The surface that this nanobody covered ran along a strand, around a loop and onto a helix of the phenol hydroxylase P5 protein from Bacillota. Nothing here came from a binding experiment: every structure and every effect was predicted.

The target's sequence was: MTIKVNFKKSDKIVEVFSGRSLLSIARESNVFIPSPCGGNARCGGCRVKILEGNDLEDISAEEYLRLKDEEIEKGFRLACSYIVKEDIEVEV

The nanobody started as: QVQLQESGGGLVQPGGSLRLSCAASGSISSNDHLGWYRQAPGKQREPVAISYPDGSTGYAEPVKGRFTISRDNAQNKVYLQMNSLKPEDTAVYYCWLEDLVRFPISWGQGTQVTVSS

Modelled complex:
């Protein structure tokens, strides 16, 4: 199943297979997301804002550890931990 | 870094079949995504098929029912069986691997598929 990721600030809409991390999709698409820990969800540096399609049922323990409740409520997620299963719109 | 090499491309008539092969220079992990992408001249590279770690597969809409991906982890190979080929399938086909531990993406050099009478 393919899905579309809209990188809003870059004006890029890419079609990719579902089940891949948002960080990997961004790298494939030449969209820069900081990853100080190399995508291991240890530092919280890969923070992005999901504008549409946020999968709130699958927030990881690492995300709860690294993101404040306020940030989660505003739609922030960790790109290295976010597995894209449906179409999303993302602000980087 | 894993190196990927495609083979099996060529010229084929509409309605024909081809089987693409991709050999990896290193071990394919059970945790890797493996797949095929294609790019026609002047177009954006697009997904074709993926093999997931759990053994399931995925296909882009234009190729569903016509293309089949398979993997052989023991031999470090992935295949793409292409049936009922159409002129619109003309592209360079790339084998592709995503390492889920380190997140590097490896691409093959590409193999040309031309569907023409």

Residues were numbered sequentially along each chain, without an antibody numbering scheme. Every substitution was made in the binder, and each step was compared with the baseline, the best design up to that point.

The first step combined Y52F in CDR2 with W96E in CDR3. Y52 had hydrogen-bonded to the backbone of the target's S18 and rested against that residue, while W96 lay against the target's R20. With both included, the binder was predicted to fall far below the baseline. No reliable pose emerged. Losing the tyrosine hydroxyl or the broad tryptophan ring could have been responsible, but the pairing left that open.

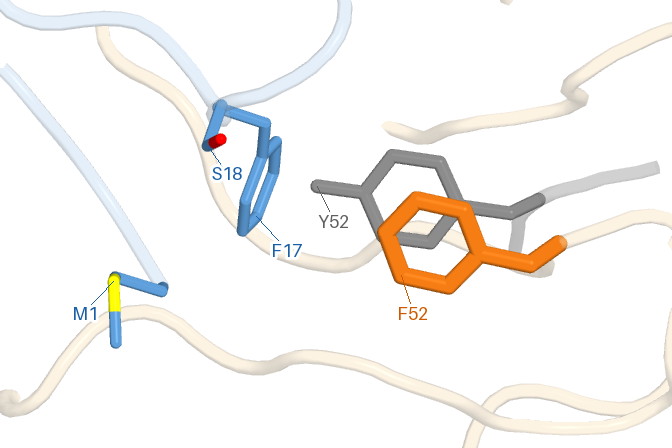
Y52F beside the target's M1, F17 and S18, with the old side chain gray, the new one orange and target residues blue. These views use one predicted model apiece and draw its polar contacts as dashes; the discussion ignores those that don't recur across predictions.

Next came E98D, shortening a CDR3 glutamate that formed a salt bridge with the target's R20 and a hydrogen bond with S24. As modeled, it left binding about the same, and was not kept. Aspartate made both interactions, suggesting that the carboxylate mattered more than its reach.

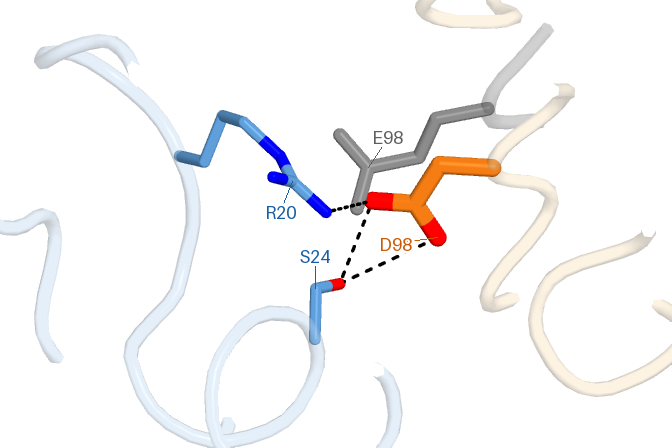
E98D with the target's R20 and S24.

P104A replaced a CDR3 proline that had no lasting contact with the target. By the model's reckoning, this made a stronger binder, and it became the baseline. Alanine made no steady contact either, but the binder's W96 gained a hydrogen bond to the target's E28, E98 settled against S24, and the R102 backbone bonded to R27, while Y37 lost its packing on E28. Removing proline's constraint may have let the loop sit better.

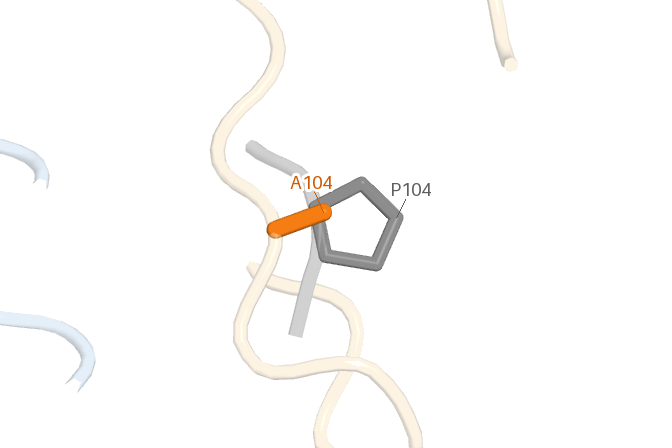
P104A, with no target residue close enough to draw.

Y59N changed a CDR2 tyrosine that only grazed the target's F17. Against the baseline, predicted binding was equivalent. Asparagine grazed F17 too, so the ring had probably contributed little, and the baseline stood.

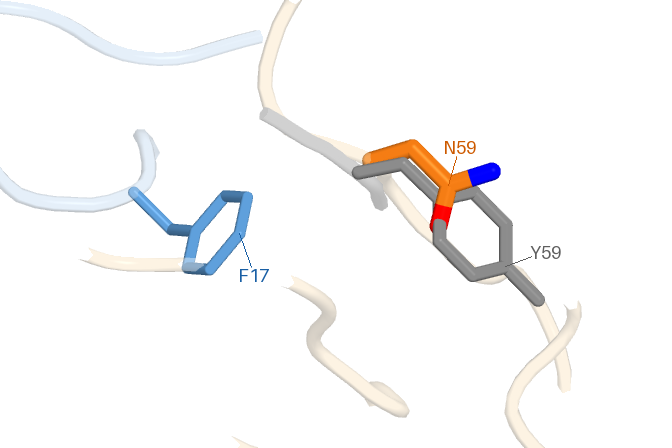
Y59N near the target's F17.

R102Y altered a CDR3 residue whose backbone hydrogen-bonded to the target's R27. The variant brought no computed gain or loss and was set aside. The bond survived, as one would expect of a main-chain interaction, and the binder's F103 picked up contact with the target's S24.

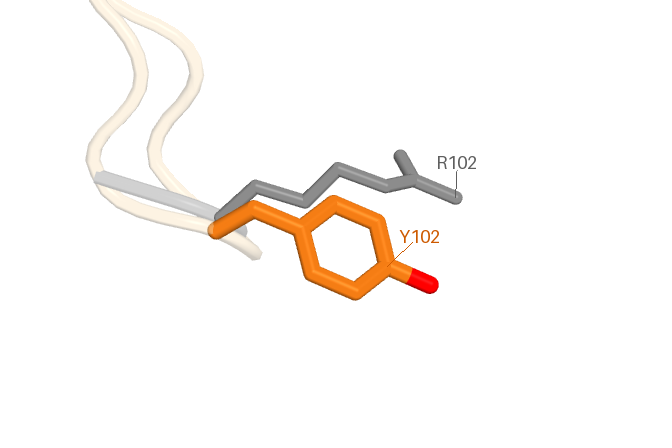
The R102Y substitution, with no target residue in range.

I50L rearranged a CDR2 side chain that sat against the target's F17. Following this change, the target was predicted to be bound less well, so isoleucine stayed. Leucine still met F17, but the binder's W96 lost its bond to the target's E28. The different branching may have shifted how the whole binder was seated.

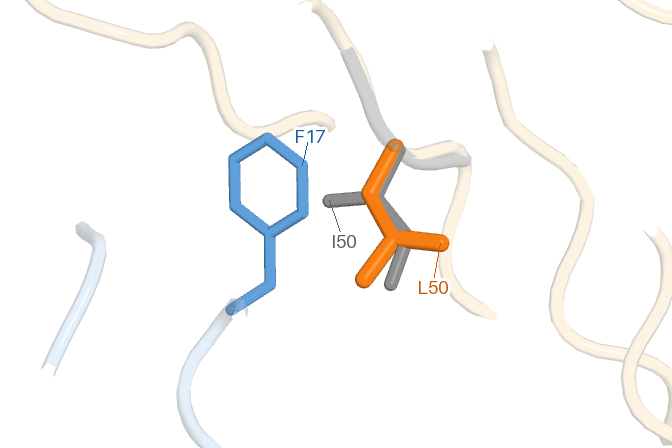
I50L against the target's F17.

V101L enlarged a CDR3 valine that just brushed the target's N40. With leucine included, the binder was expected to outperform the baseline, and the substitution was carried forward alongside P104A. Leucine had no steady contact with the target, so the contacts did not explain the gain.

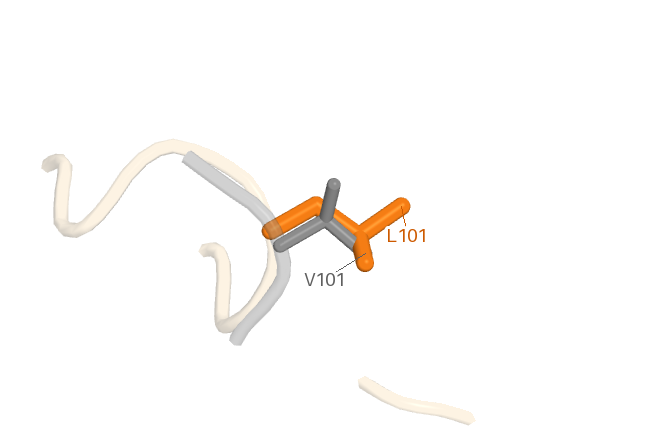
V101L, with no target residue near enough to show.

I105L changed the CDR3 isoleucine lying against the target's E28. In the model, it appeared to impair binding, and it was dropped. Leucine still touched E28, and the binder's Y37 gained a hydrogen bond there. However, the W96 bond to E28 disappeared, along with the R102 backbone bond and F103 packing at the target's R27. Isoleucine's shape may have helped hold CDR3 against the helix.

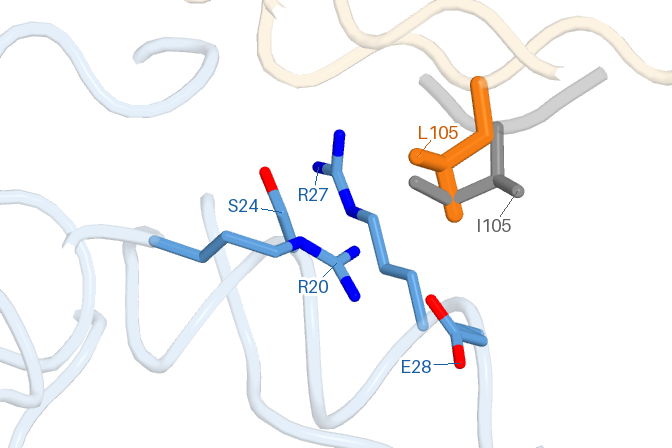
I105L among the target's R20, S24, R27 and E28.

The next step paired E98D with I105V. The binder's E98 had engaged the target's R20 and S24, and I105 had leaned on E28. The model rated the pair weaker than the baseline, and neither was kept. Aspartate retained the salt bridge and hydrogen bond but no longer packed against S24, while valine still reached E28. Either shortening could have loosened the fit.

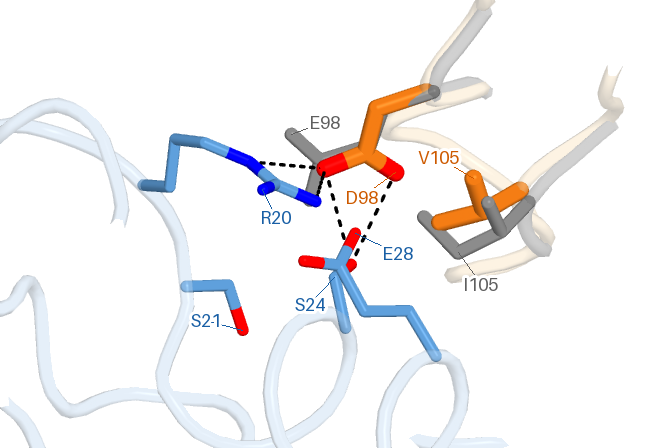
E98D and I105V with the target's R20, S21, S24 and E28.

I105V was then tried alone, taking one carbon from the side chain beside the target's E28. Compared with the baseline, the prediction was weaker, and isoleucine remained. Valine kept that contact and E98 gained packing on the target's R20, but three contacts from binder to target vanished: H33 to R20, W96 to E28 and F103 to R27. Since leucine had also fallen short, both size and branching seemed to matter.

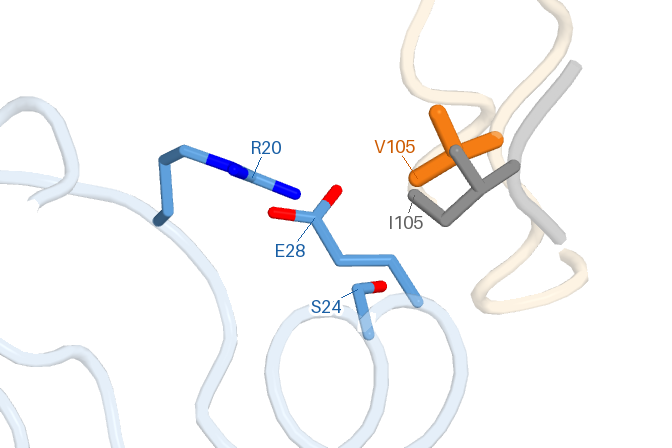
I105V near the target's R20, S24 and E28.

L101F put an aromatic ring at a CDR3 position with no steady target contact. This variant came out level in predicted binding, and leucine stayed. Phenylalanine found no lasting partner either, suggesting that there was room for the ring but no use for it.

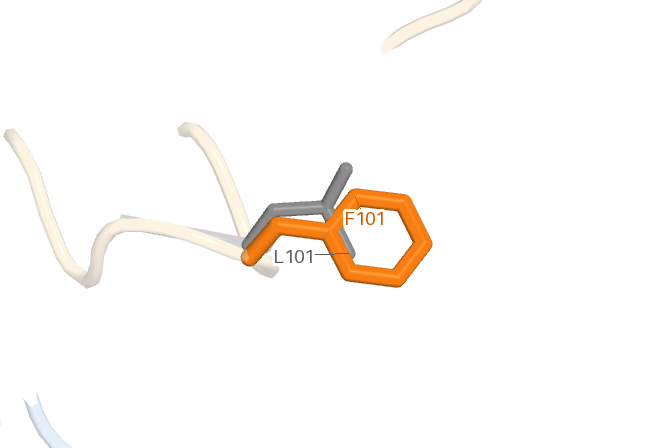
L101F, with no target residue within drawing distance.

N31E was then combined with I105V. N31, in CDR1, had no regular partner, whereas I105 rested on the target's E28. After these changes, modeled binding was worse, and the baseline held. E31 made no steady contact, and valine only skimmed the target's R20, S24 and E28. The binder's E98 gained contacts with R20 and the S21 backbone, and its E46 no longer lay close to the target's like-charged E15. Yet H33 lost its packing on R20 and W96 its bond to E28, echoing I105V alone and making valine the likelier cause.

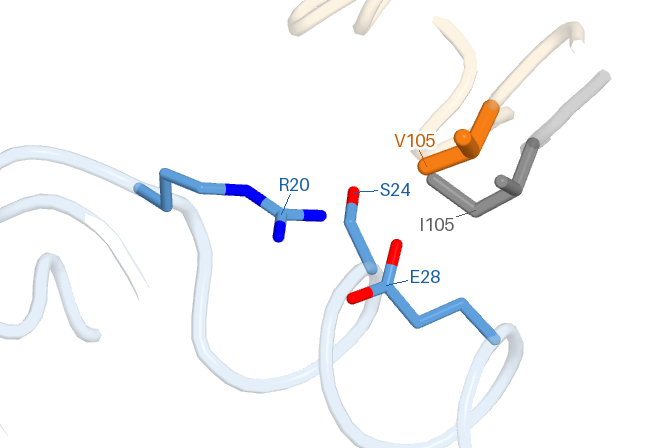
I105V with the target's R20, S24 and E28.

E98H replaced the carboxylate that bound the target's R20 and S24 with an imidazole ring. With histidine present, the binder was predicted to do far worse than the baseline, and the variant was discarded. It had no dependable pose. Histidine could not offer arginine a negative charge, as glutamate and aspartate both had, which plausibly explained the loss.

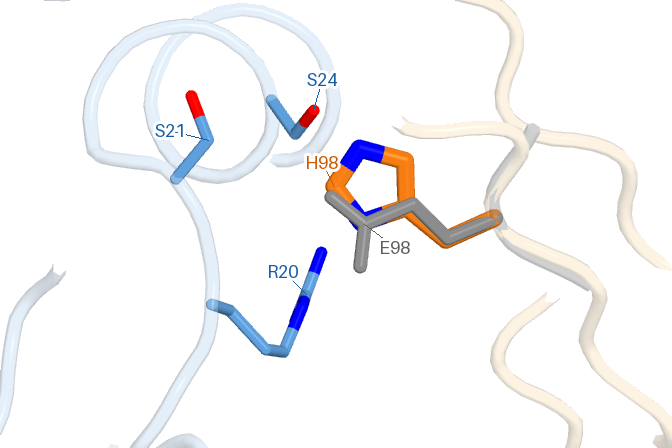
E98H laid onto the earlier design's pose, near the target's R20, S21 and S24.

P53V was next paired with E98D. P53, in CDR2, had no steady contact, while E98 held the target's R20 and S24. Together they appeared to enhance modeled binding, and both entered the baseline. Valine stayed clear of the target, and aspartate kept the salt bridge and hydrogen bond without packing on S24. The binder's Y37 gained a hydrogen bond to the target's E28, and H33 lost its packing on R20. E98D had been neutral in the starting design, but P53V was never tried alone, so neither could take the credit.

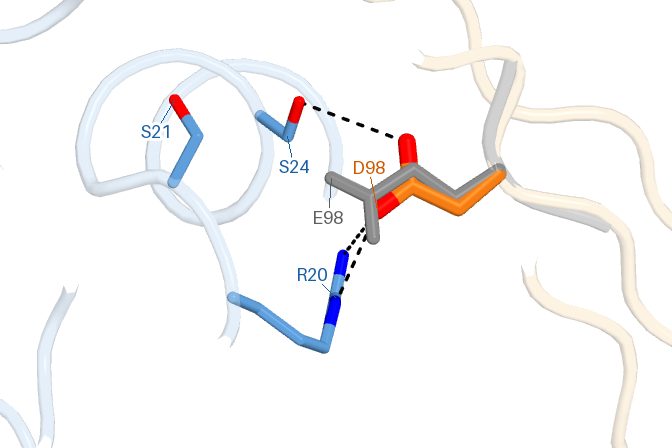
E98D beside the target's R20, S21 and S24.

D32L made a CDR1 position hydrophobic, where aspartate had lacked any regular target partner. By the model's estimate, it bound about as well as the baseline, and it was not adopted. Leucine found no partner either, and the binder's F103 lost contact with the target's S21 at little apparent cost.

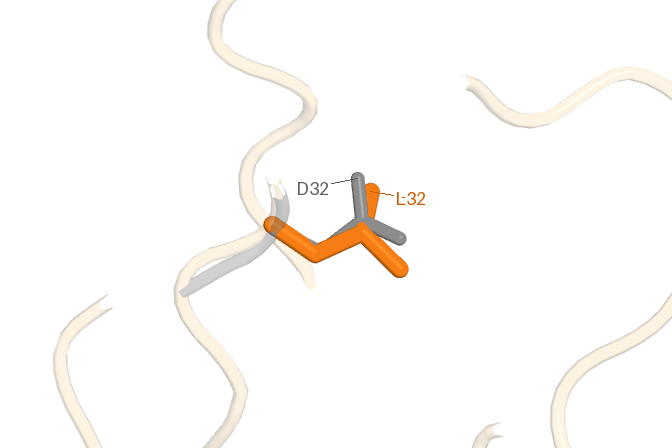
D32L, with no target residue close enough to appear.

T57I changed a CDR2 threonine that lightly touched the target's M1. Relative to the baseline, predicted binding was far weaker, so threonine stayed. No convincing pose was found. So faint a contact did not explain this, though the lost hydroxyl or added bulk might have disturbed CDR2.

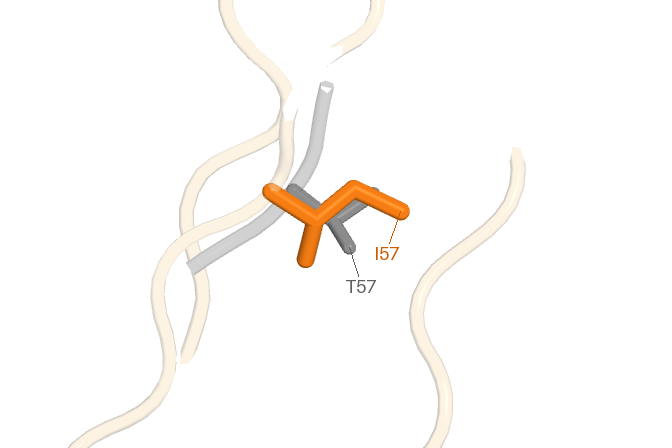
T57I laid onto the earlier design's pose, with no target residue in range.

S29T added a methyl group to a CDR1 serine with no steady target contact. The variant neither gained nor lost in predicted binding and was left behind. Threonine likewise stayed out of the interface, which probably accounted for the tolerance.

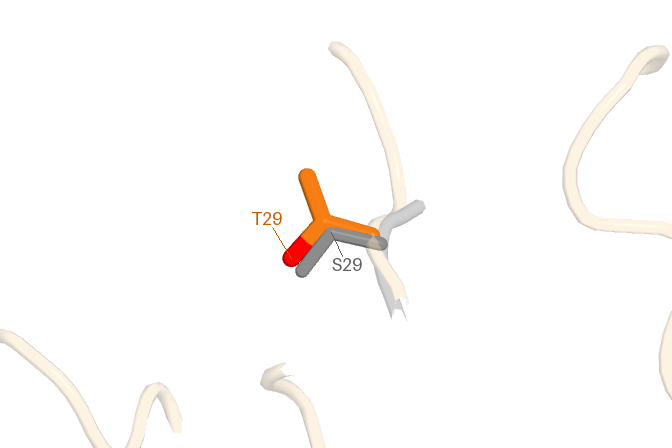
S29T, with no target residue near enough to draw.

Y59D placed an acid where the CDR2 tyrosine had brushed the target's M1 and F17. Afterward, the target was expected to be bound about as well as before, and the baseline stood. Aspartate grazed only F17. As with asparagine, the ring seemed dispensable at this edge.

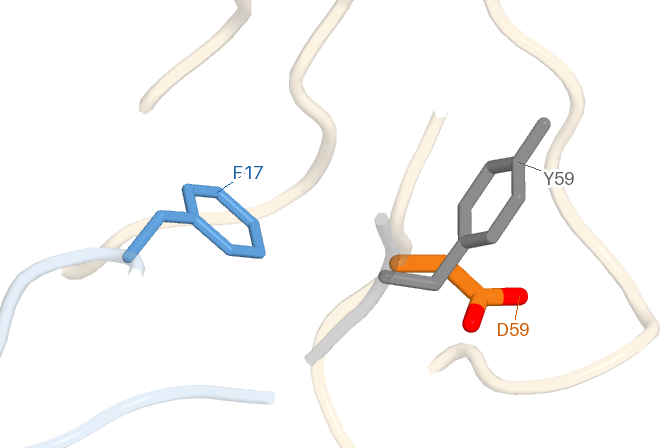
Y59D near the target's F17.

The best design overall thus carried P53V, E98D, V101L and P104A. It was predicted to bind far better than the start, with moderate confidence in its interface.

Its sequence was: QVQLQESGGGLVQPGGSLRLSCAASGSISSNDHLGWYRQAPGKQREPVAISYVDGSTGYAEPVKGRFTISRDNAQNKVYLQMNSLKPEDTAVYYCWLDDLLRFAISWGQGTQVTVSS

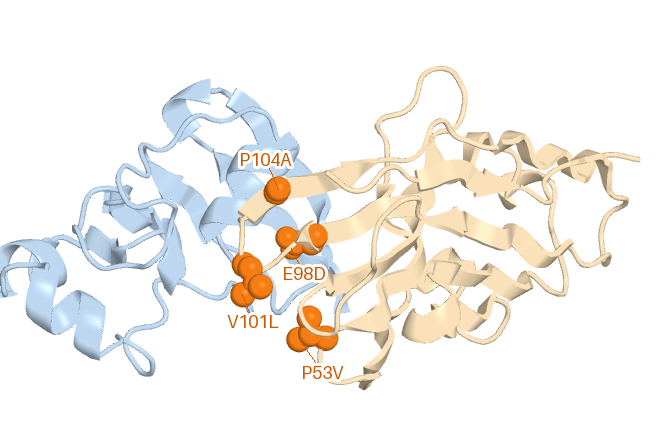
The final complex, with the target pale blue, the binder pale orange and side chains that differ from the start as orange spheres.

What, then, did this target want? The predictions favored an acid at binder position 98, either aspartate or glutamate, to meet the target's R20 and S24. The binder's W96 and Y37 each linked the target's R20 and E28, combining aromatic surface with hydrogen bonding. Isoleucine was preferred at 50, against the target's F17 and R20, and at 105, against E28. The binder's Y52 offered a hydroxyl to the target's S18 backbone, P47 covered T2, E15 and F17, and F103 spread its ring over S21, L23, R27, G39 and C80, although none of these three was varied alone.

Away from direct contact, the predictions favored alanine over proline at binder position 104, leucine or phenylalanine at 101, and valine at 53 in company with D98. Positions 29, 32, 59 and 102 tolerated what was tried. The choices to avoid, on these predictions, were histidine at 98, isoleucine at 57, the Y52F and W96E pair, leucine at 50, and leucine or valine at 105, where even a conservative swap could unsettle contacts elsewhere.